Reshaping a nanobody against ThiS

The starting design is a 118-residue nanobody that rests against β-strands and neighboring loops of its target, the thiamine biosynthesis protein ThiS from Anaerococcus. All structures and outcomes here are computed from predicted interfaces rather than measured.

Target sequence: MVLINGKEVKIKNEISLYEFLKENKFDPHFVAVEVNQELVKRENFKNFLVKDGYKVEVFSFVGGG

Starting nanobody: QVQLVETGGGLVQPGGSLKLSCAASGSTYSIVVMGWYRQAPGKQRELVATMFKGEPFFSEDSVKGRFTISRDNAKNTVYLQMNSLKPEDTAVYYCNAIVRSGGGKNYWGQGTQVTVSS

Predicted structure:
Amino acid sequence: MVLINGKEVKIKNEISLYEFLKENKFDPHFVAVEVNQELVKRENFKNFLVKDGYKVEVFSFVGGG
Amino acid sequence: QVQLVETGGGLVQPGGSLKLSCAASGSTYSIVVMGWYRQAPGKQRELVATMFKGEPFFSEDSVKGRFTISRDNAKNTVYLQMNSLKPEDTAVYYCNAIVRSGGGKNYWGQGTQVTVSS
Repeated sequence: MVLINGKEVKIKNEISLYEFLKENKFDPHFVAVEVNQELVKRENFKNFLVKDGYKVEVFSFVGGG
Repeated sequence: QVQLVETGGGLVQPGGSLKLSCAASGSTYSIVVMGWYRQAPGKQRELVATMFKGEPFFSEDSVKGRFTISRDNAKNTVYLQMNSLKPEDTAVYYCNAIVRSGGGKNYWGQGTQVTVSS
């Protein structure tokens, strides 16, 4: 189980934060993300692995249309 | 409840500079993102630059190298230093804050007009 904004979601295997965000309907281009209370820089989204037990907080930027 | 007040807008010639300020007040403890957006007449509001927990985080490609977001070390005030201004930068500039709460809450200022014209 991984927490995303307080909601539990299942992952089968380790998954990149980039793919995890897309699976949960976030646009990785327009978010700030903390994992276990630590900022993950956007350049690291594709290399950062989300694992069982992680807490992910996603702050979406309000974008234009 | 957060209030945001933008200042520093005005009329400037192309190639000129302006520095916008956004002062946050109220329950500022839970602010995690502060940022600048702009809206030109007849267009949708667009993201310009953001700061996450006091550090620059995002900057739109069209303003990179010309605009710099910064903050007061001791306060919940963010700045947008705008250099090499172009007529296409003409817009109302809005400050935004995102607070840490269930689901994230956005707060907006009333905006400050920036006009770049000969």

Numbering runs sequentially along each chain, following no antibody scheme, and all mutations are in the nanobody. Its CDR1 residues V32 and V33 lie against target F59 and F61, respectively. In CDR2, T50, F52, F57 and F58 cover a largely hydrophobic surface that includes target F30, A32, L39, F59 and F61. Nanobody K53 forms a salt bridge with target E34, while R100 in CDR3 pairs with target E34 and E57. The framework also takes part, with L47 against target F30 and F61, and Y37 and W108 against target V62. This design is the first lead.

Round 1. Does F58Y give better predicted affinity than the starting design has?

Result: No, about equal. Either ring at this CDR2 position rests against target F30 and R42, and the added hydroxyl finds no evident partner. The lead is unchanged.

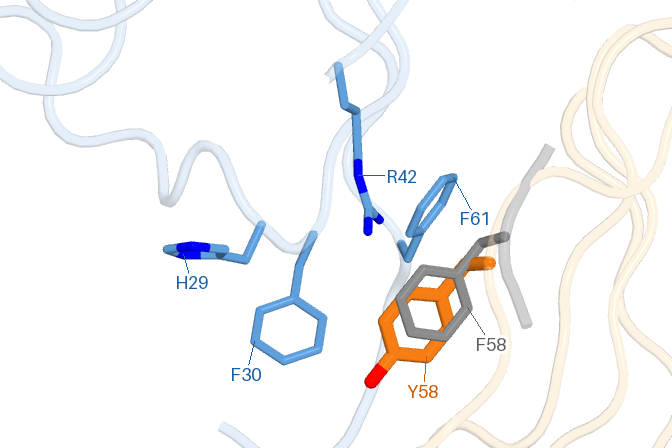
F58Y beside target H29, F30, R42 and F61, with the old side chain gray, the new one orange and target residues blue. The close-ups each come from a single predicted structure, whose polar contacts are dashed; some don't hold up in repeat predictions, and the text doesn't count them.

Round 2. Is the predicted effect of R100I on affinity enhancing, neutral or detrimental?

Result: Detrimental. Isoleucine cannot replace the arginine's salt bridges to target E34 and E57, and a greasy branched side chain probably suits this acidic patch poorly. The variant has no reliable modelled placement, so its contacts are unknown. R100 stays.

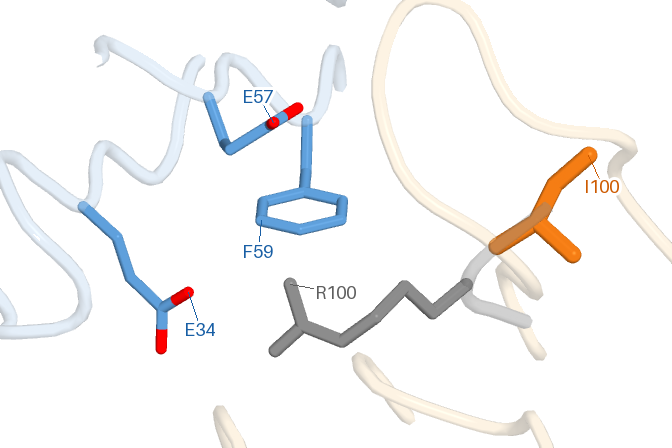
R100I with target E34, E57 and F59.

Round 3. What is the binding verdict on K53R?

Result: Indifferent, with no real change predicted. Arginine preserves the positive charge in CDR2 and the salt bridge to target E34. The current lead keeps its lysine.

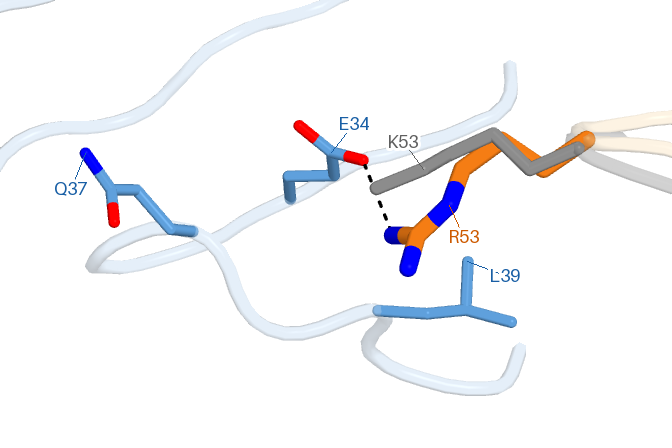
K53R near target E34, Q37 and L39.

Round 4. True or false: the F52K variant is predicted to bind less tightly than the current lead.

Result: True. The phenylalanine lies across target A32, E34, L39 and F59, whereas the lysine variant cannot be placed with confidence. Although lysine could in principle pair with target E34, it likely makes a poor substitute for a flat ring over the nonpolar neighbors. F52 stays.

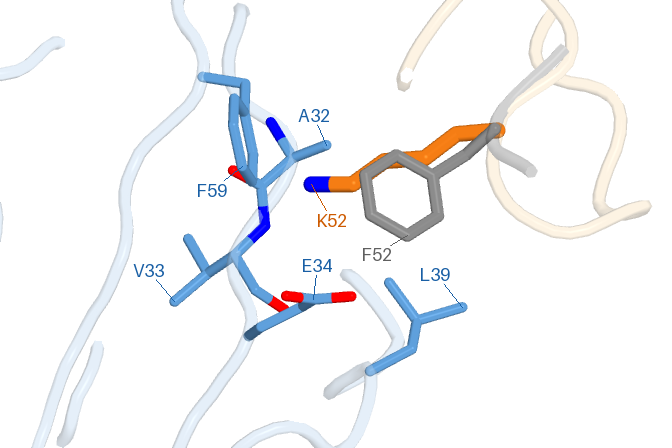
F52K laid onto the earlier design's pose, with target A32, E34, L39 and F59.

Round 5. Does N106H improve on the current lead's predicted affinity?

Result: Yes, it does. The CDR3 asparagine only grazes target V62. Histidine hydrogen bonds to the backbone of target S60 and sits against target F61 and G64, so a polar ring seems to suit a spot offering both backbone and nonpolar surface. Nanobody Y37 meanwhile leaves target V62 and bonds to the backbone of target F61. N106H is carried forward.

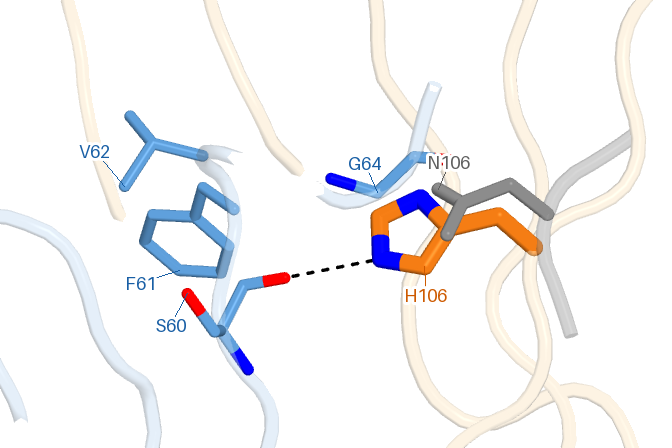
N106H with target S60, F61, V62 and G64.

Round 6. How does V32W/G104F affect modelled affinity: is it enhancing, neutral or detrimental?

Result: Strongly detrimental. In the current lead, V32 rests on target F59 and G104 in CDR3 just brushes it. The variant has no dependable pose. Large rings may crowd this spot, but neither mutation can be blamed separately, and both are dropped.

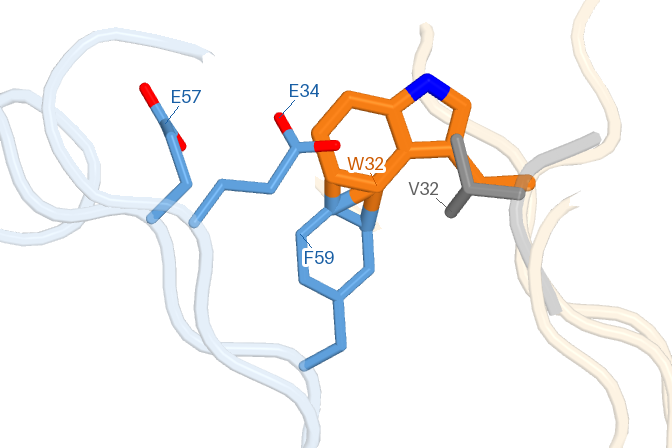
V32W with target E34, E57 and F59.

Round 7. What is the verdict on F57T?

Result: Favorable, with stronger binding predicted. The CDR2 phenylalanine contacts target A32, L39, R42 and F61, while threonine scarcely reaches target F61. Elsewhere, nanobody E55 settles against target L39 and nanobody Y37 returns to target V62. Nanobody F52 loses target A32, and nanobody K53 loses its salt bridge. These contacts do not readily explain the gain, though a smaller residue may let the loop seat more comfortably. F57T joins the lead.

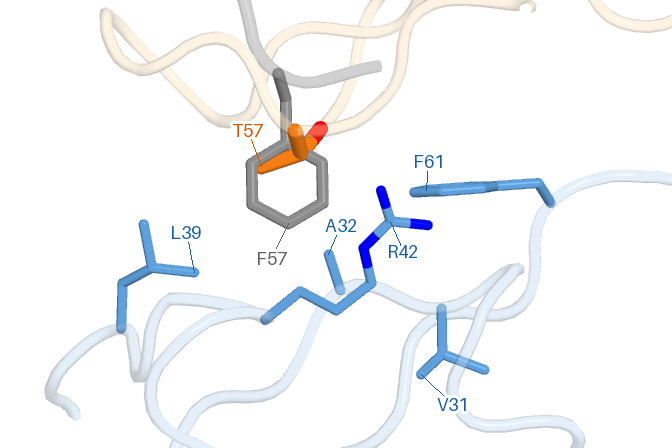
F57T among target V31, A32, L39, R42 and F61.

Round 8. True or false: adding F58Y to this new lead loosens predicted binding.

Result: False; modelled binding is roughly equal. Both rings lie against target F30 and F61, and the hydroxyl again adds no clear interaction. F58 stays.

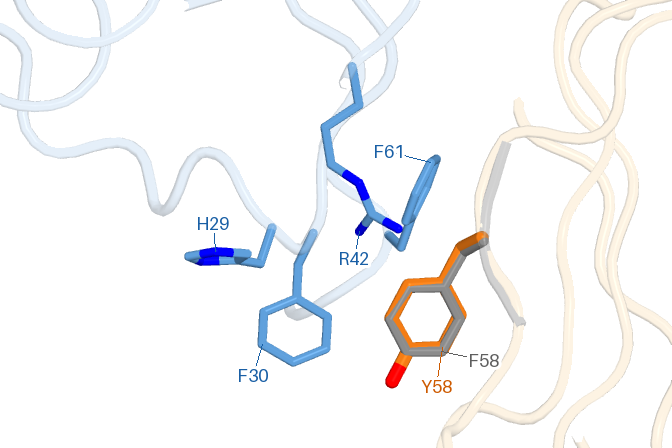
F58Y with target H29, F30, R42 and F61.

Round 9. Does E55Y give better computed affinity than the current lead has?

Result: No, about the same. The CDR2 glutamate touches target L39 and forms a salt bridge with target K41. Tyrosine retains only the leucine contact, while nanobody I98 gains contact with target F61 and nanobody H106 loses target V62. The gains and losses may cancel, and E55 stays.

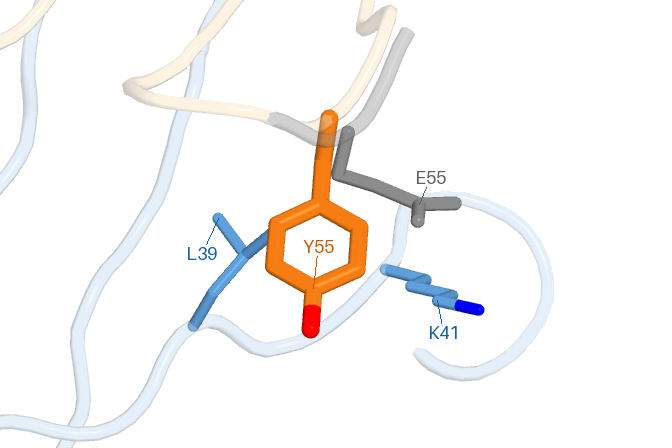
E55Y beside target L39 and K41.

Round 10. Is G103S enhancing, neutral or detrimental for predicted affinity?

Result: Neutral. This CDR3 glycine only skims target N5, V58, F59 and S60, and serine makes no lasting contact, so little appears to be at stake. The lead is unchanged.

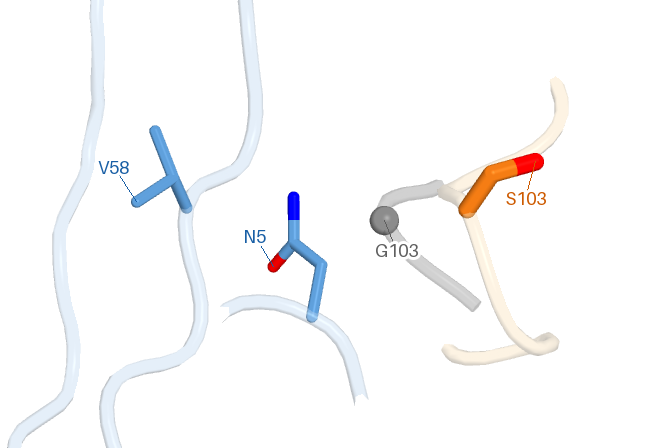
G103S near target N5 and V58.

Round 11. What is the binding verdict on F52E?

Result: Unfavorable, with weaker binding expected. The ring's contacts with target L39 and F59 disappear, and the new carboxylate sits close to target E34. Lost packing and charge repulsion probably outweigh the restored salt bridge from nanobody K53 to target E34. F52 stays.

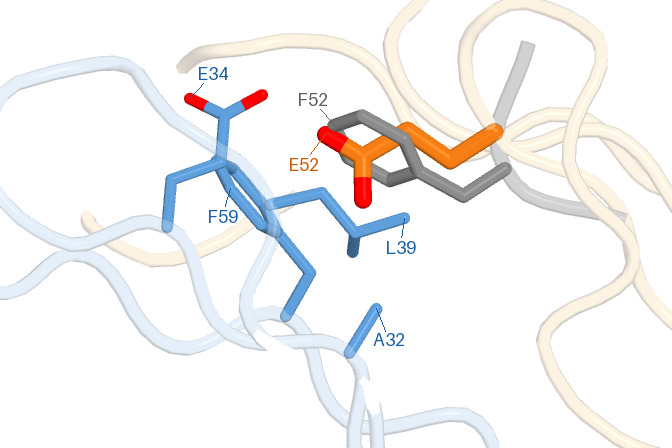
F52E with target A32, E34, L39 and F59.

Round 12. True or false: the F52Y variant is modelled to bind less tightly than the current lead.

Result: False; it is predicted to bind more tightly. Tyrosine gives up target F59 but stays against target E34 and L39, adding a hydrogen bond to that glutamate. Unlike lysine or glutamate, it offers a ring and a donor together, which plausibly explains the gain. Nanobody I98 also meets target F61, nanobody Y37 shifts to that residue's backbone, and nanobody R100 loses its bridge to target E57. F52Y is carried forward.

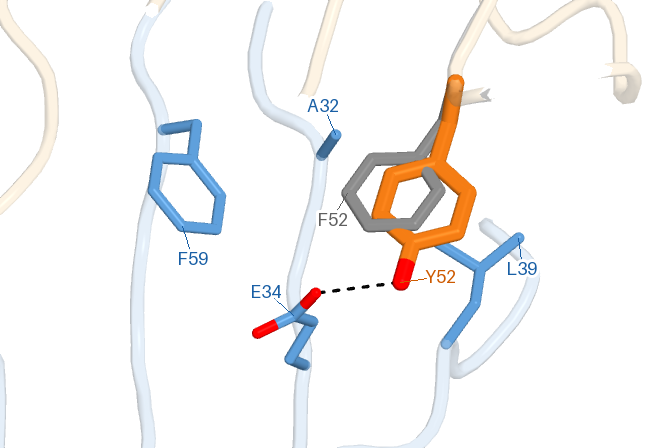
F52Y with target A32, E34, L39 and F59.

Round 13. Does T50K raise predicted affinity above the current lead's?

Result: No, it lowers it. Both side chains at this CDR2 position contact target F61. Nanobody T57 gains contact with the same ring, while nanobody E55 loses its packing against target L39. The likely cost is a long, charged side chain on a hydrophobic surface with no acidic partner. T50 stays.

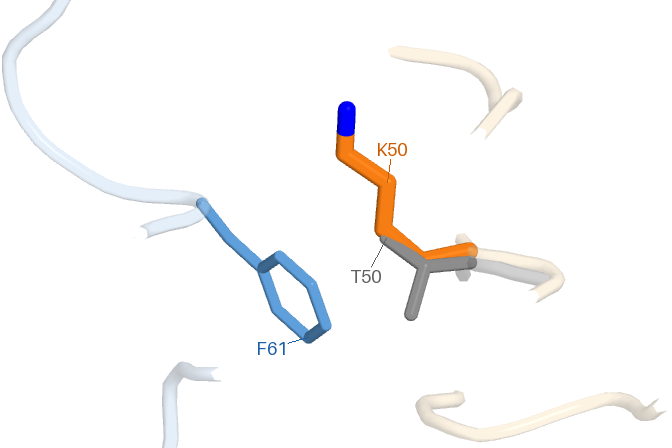
T50K beside target F61.

Round 14. How should G103P be classed for predicted affinity: enhancing, neutral or detrimental?

Result: Neutral. Proline trades glycine's glancing contacts along target E57 to S60 for firmer contact with target N5. Nanobody V33 loses target F61, and nanobody Y37 moves back to target V62. The exchange appears even, and G103 stays.

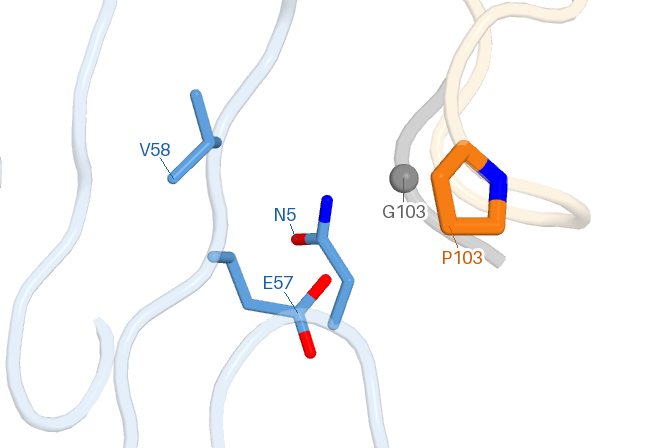
G103P near target N5, E57 and V58.

Round 15. What is the verdict on V33I/T57Y?

Result: Unfavorable, with weaker binding predicted. Isoleucine touches target F61 as valine does. Tyrosine replaces T57's backbone hydrogen bond to target R42 with a bond to the backbone of target V31, and lies against target A32 and F61. Nanobody L47 loses target F30. A penalty for bulk at position 57 would agree with round 7, but the paired mutations leave the cause open. Neither is kept.

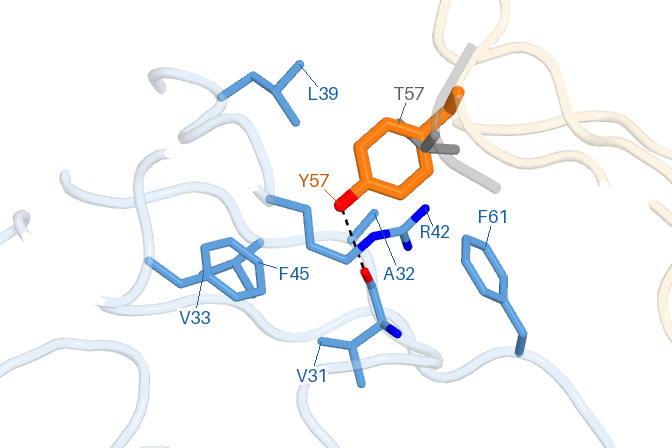
T57Y among target V31, A32, L39, R42 and F61.

Round 16. True or false: E55R makes predicted binding weaker than the current lead's.

Result: False; it is roughly equal. The salt bridge to target K41 gives way to a like charge packed beside it, at no clear cost. Together with E55Y, this suggests that the bridge contributes little, perhaps because water screens the charges. E55 stays.

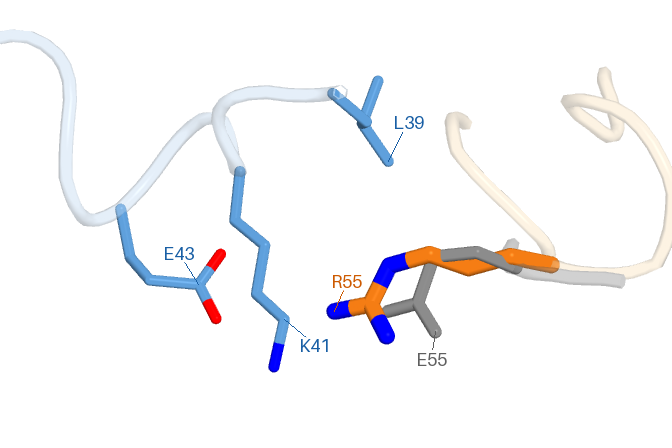
E55R with target L39, K41 and E43.

Round 17. Does F58Y/R100G give better modelled affinity than the current lead has?

Result: Yes, better. Y58 keeps target F30 and F61 but loses target H29. G100 gives up the salt bridge to target E34 and only brushes target F59. The backbones of nanobody G102 and G103 now hydrogen bond to target E57, and nanobody V33 gains target F59, while nanobody I98 and H106 lose target F61.

Glycine may let CDR3 bend so that its backbone serves the acidic patch, an option the isoleucine of round 2 would be less likely to offer. F58Y was neutral in earlier leads, which points toward R100G, but that mutation is not tested alone. Both are carried forward.

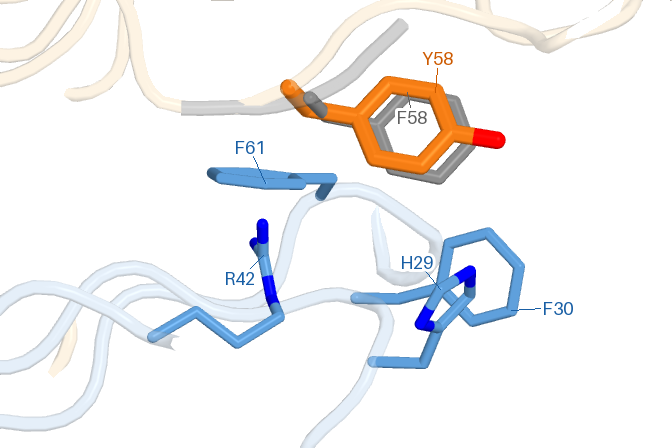
F58Y beside target H29, F30, R42 and F61.

Round 18. Is the predicted effect of S101F/G103R on affinity enhancing, neutral or detrimental?

Result: Detrimental, by a wide margin. Phenylalanine lies against target E57 and F59, where serine hardly reached the glutamate, and arginine only grazes target K25 and S60. The backbone bonds from nanobody positions 102 and 103 to target E57 vanish, and nanobody I98 loses target F59. The added bulk probably disturbs the loop's fit, though each mutation's share is unknown. Both are dropped.

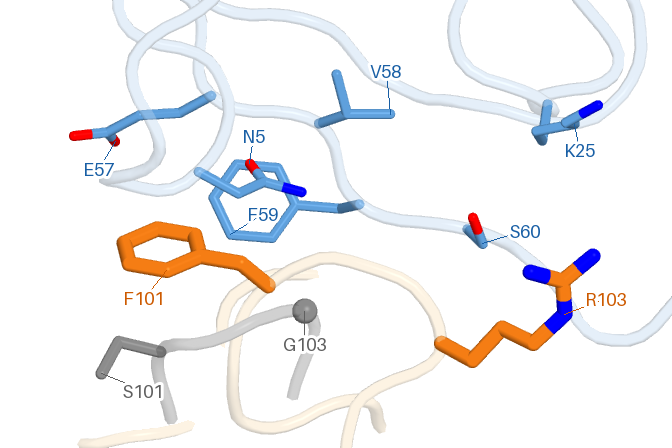
S101F/G103R, with the old nanobody laid onto the new pose, near target K25, E57, F59 and S60.

The best design overall is the lead from round 17, carrying F52Y/F57T/F58Y/R100G/N106H. Its interface is modelled with confidence, and it is predicted to bind far better than the starting design.

Final nanobody: QVQLVETGGGLVQPGGSLKLSCAASGSTYSIVVMGWYRQAPGKQRELVATMYKGEPTYSEDSVKGRFTISRDNAKNTVYLQMNSLKPEDTAVYYCNAIVGSGGGKHYWGQGTQVTVSS

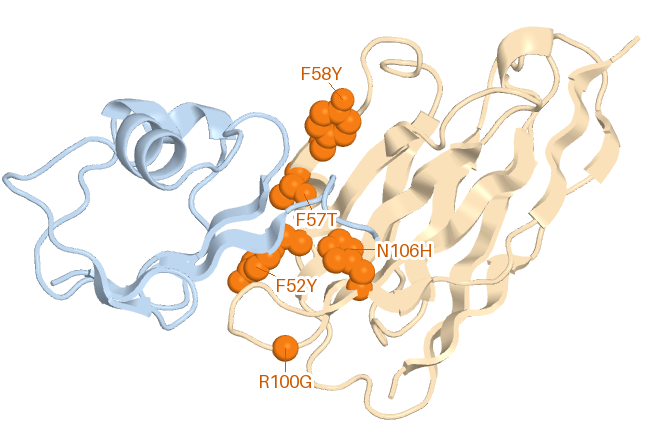
The final complex, with the target pale blue, the nanobody pale orange and side chains that differ from the start as orange spheres.

Against ThiS, the predictions favor covering target F30, F59 and F61 with uncharged, mostly hydrophobic side chains, here nanobody V32, V33, L47, T50 and I98, plus either phenylalanine or tyrosine at 58. Position 52 does best with a ring that can also hydrogen bond to target E34, and position 57 with small threonine. Histidine at 106 and framework Y37 engage the target backbone at S60 and F61, while a glycine-rich CDR3 offers its own backbone to target E57. Charge at nanobody position 55 seems to matter little.

The predictions disfavor lysine at nanobody position 50, either charge in place of the ring at 52, and isoleucine at 100. With less certainty about the individual mutations, they also argue against a large ring at 57 and against added bulk at 32 or in the CDR3 tip.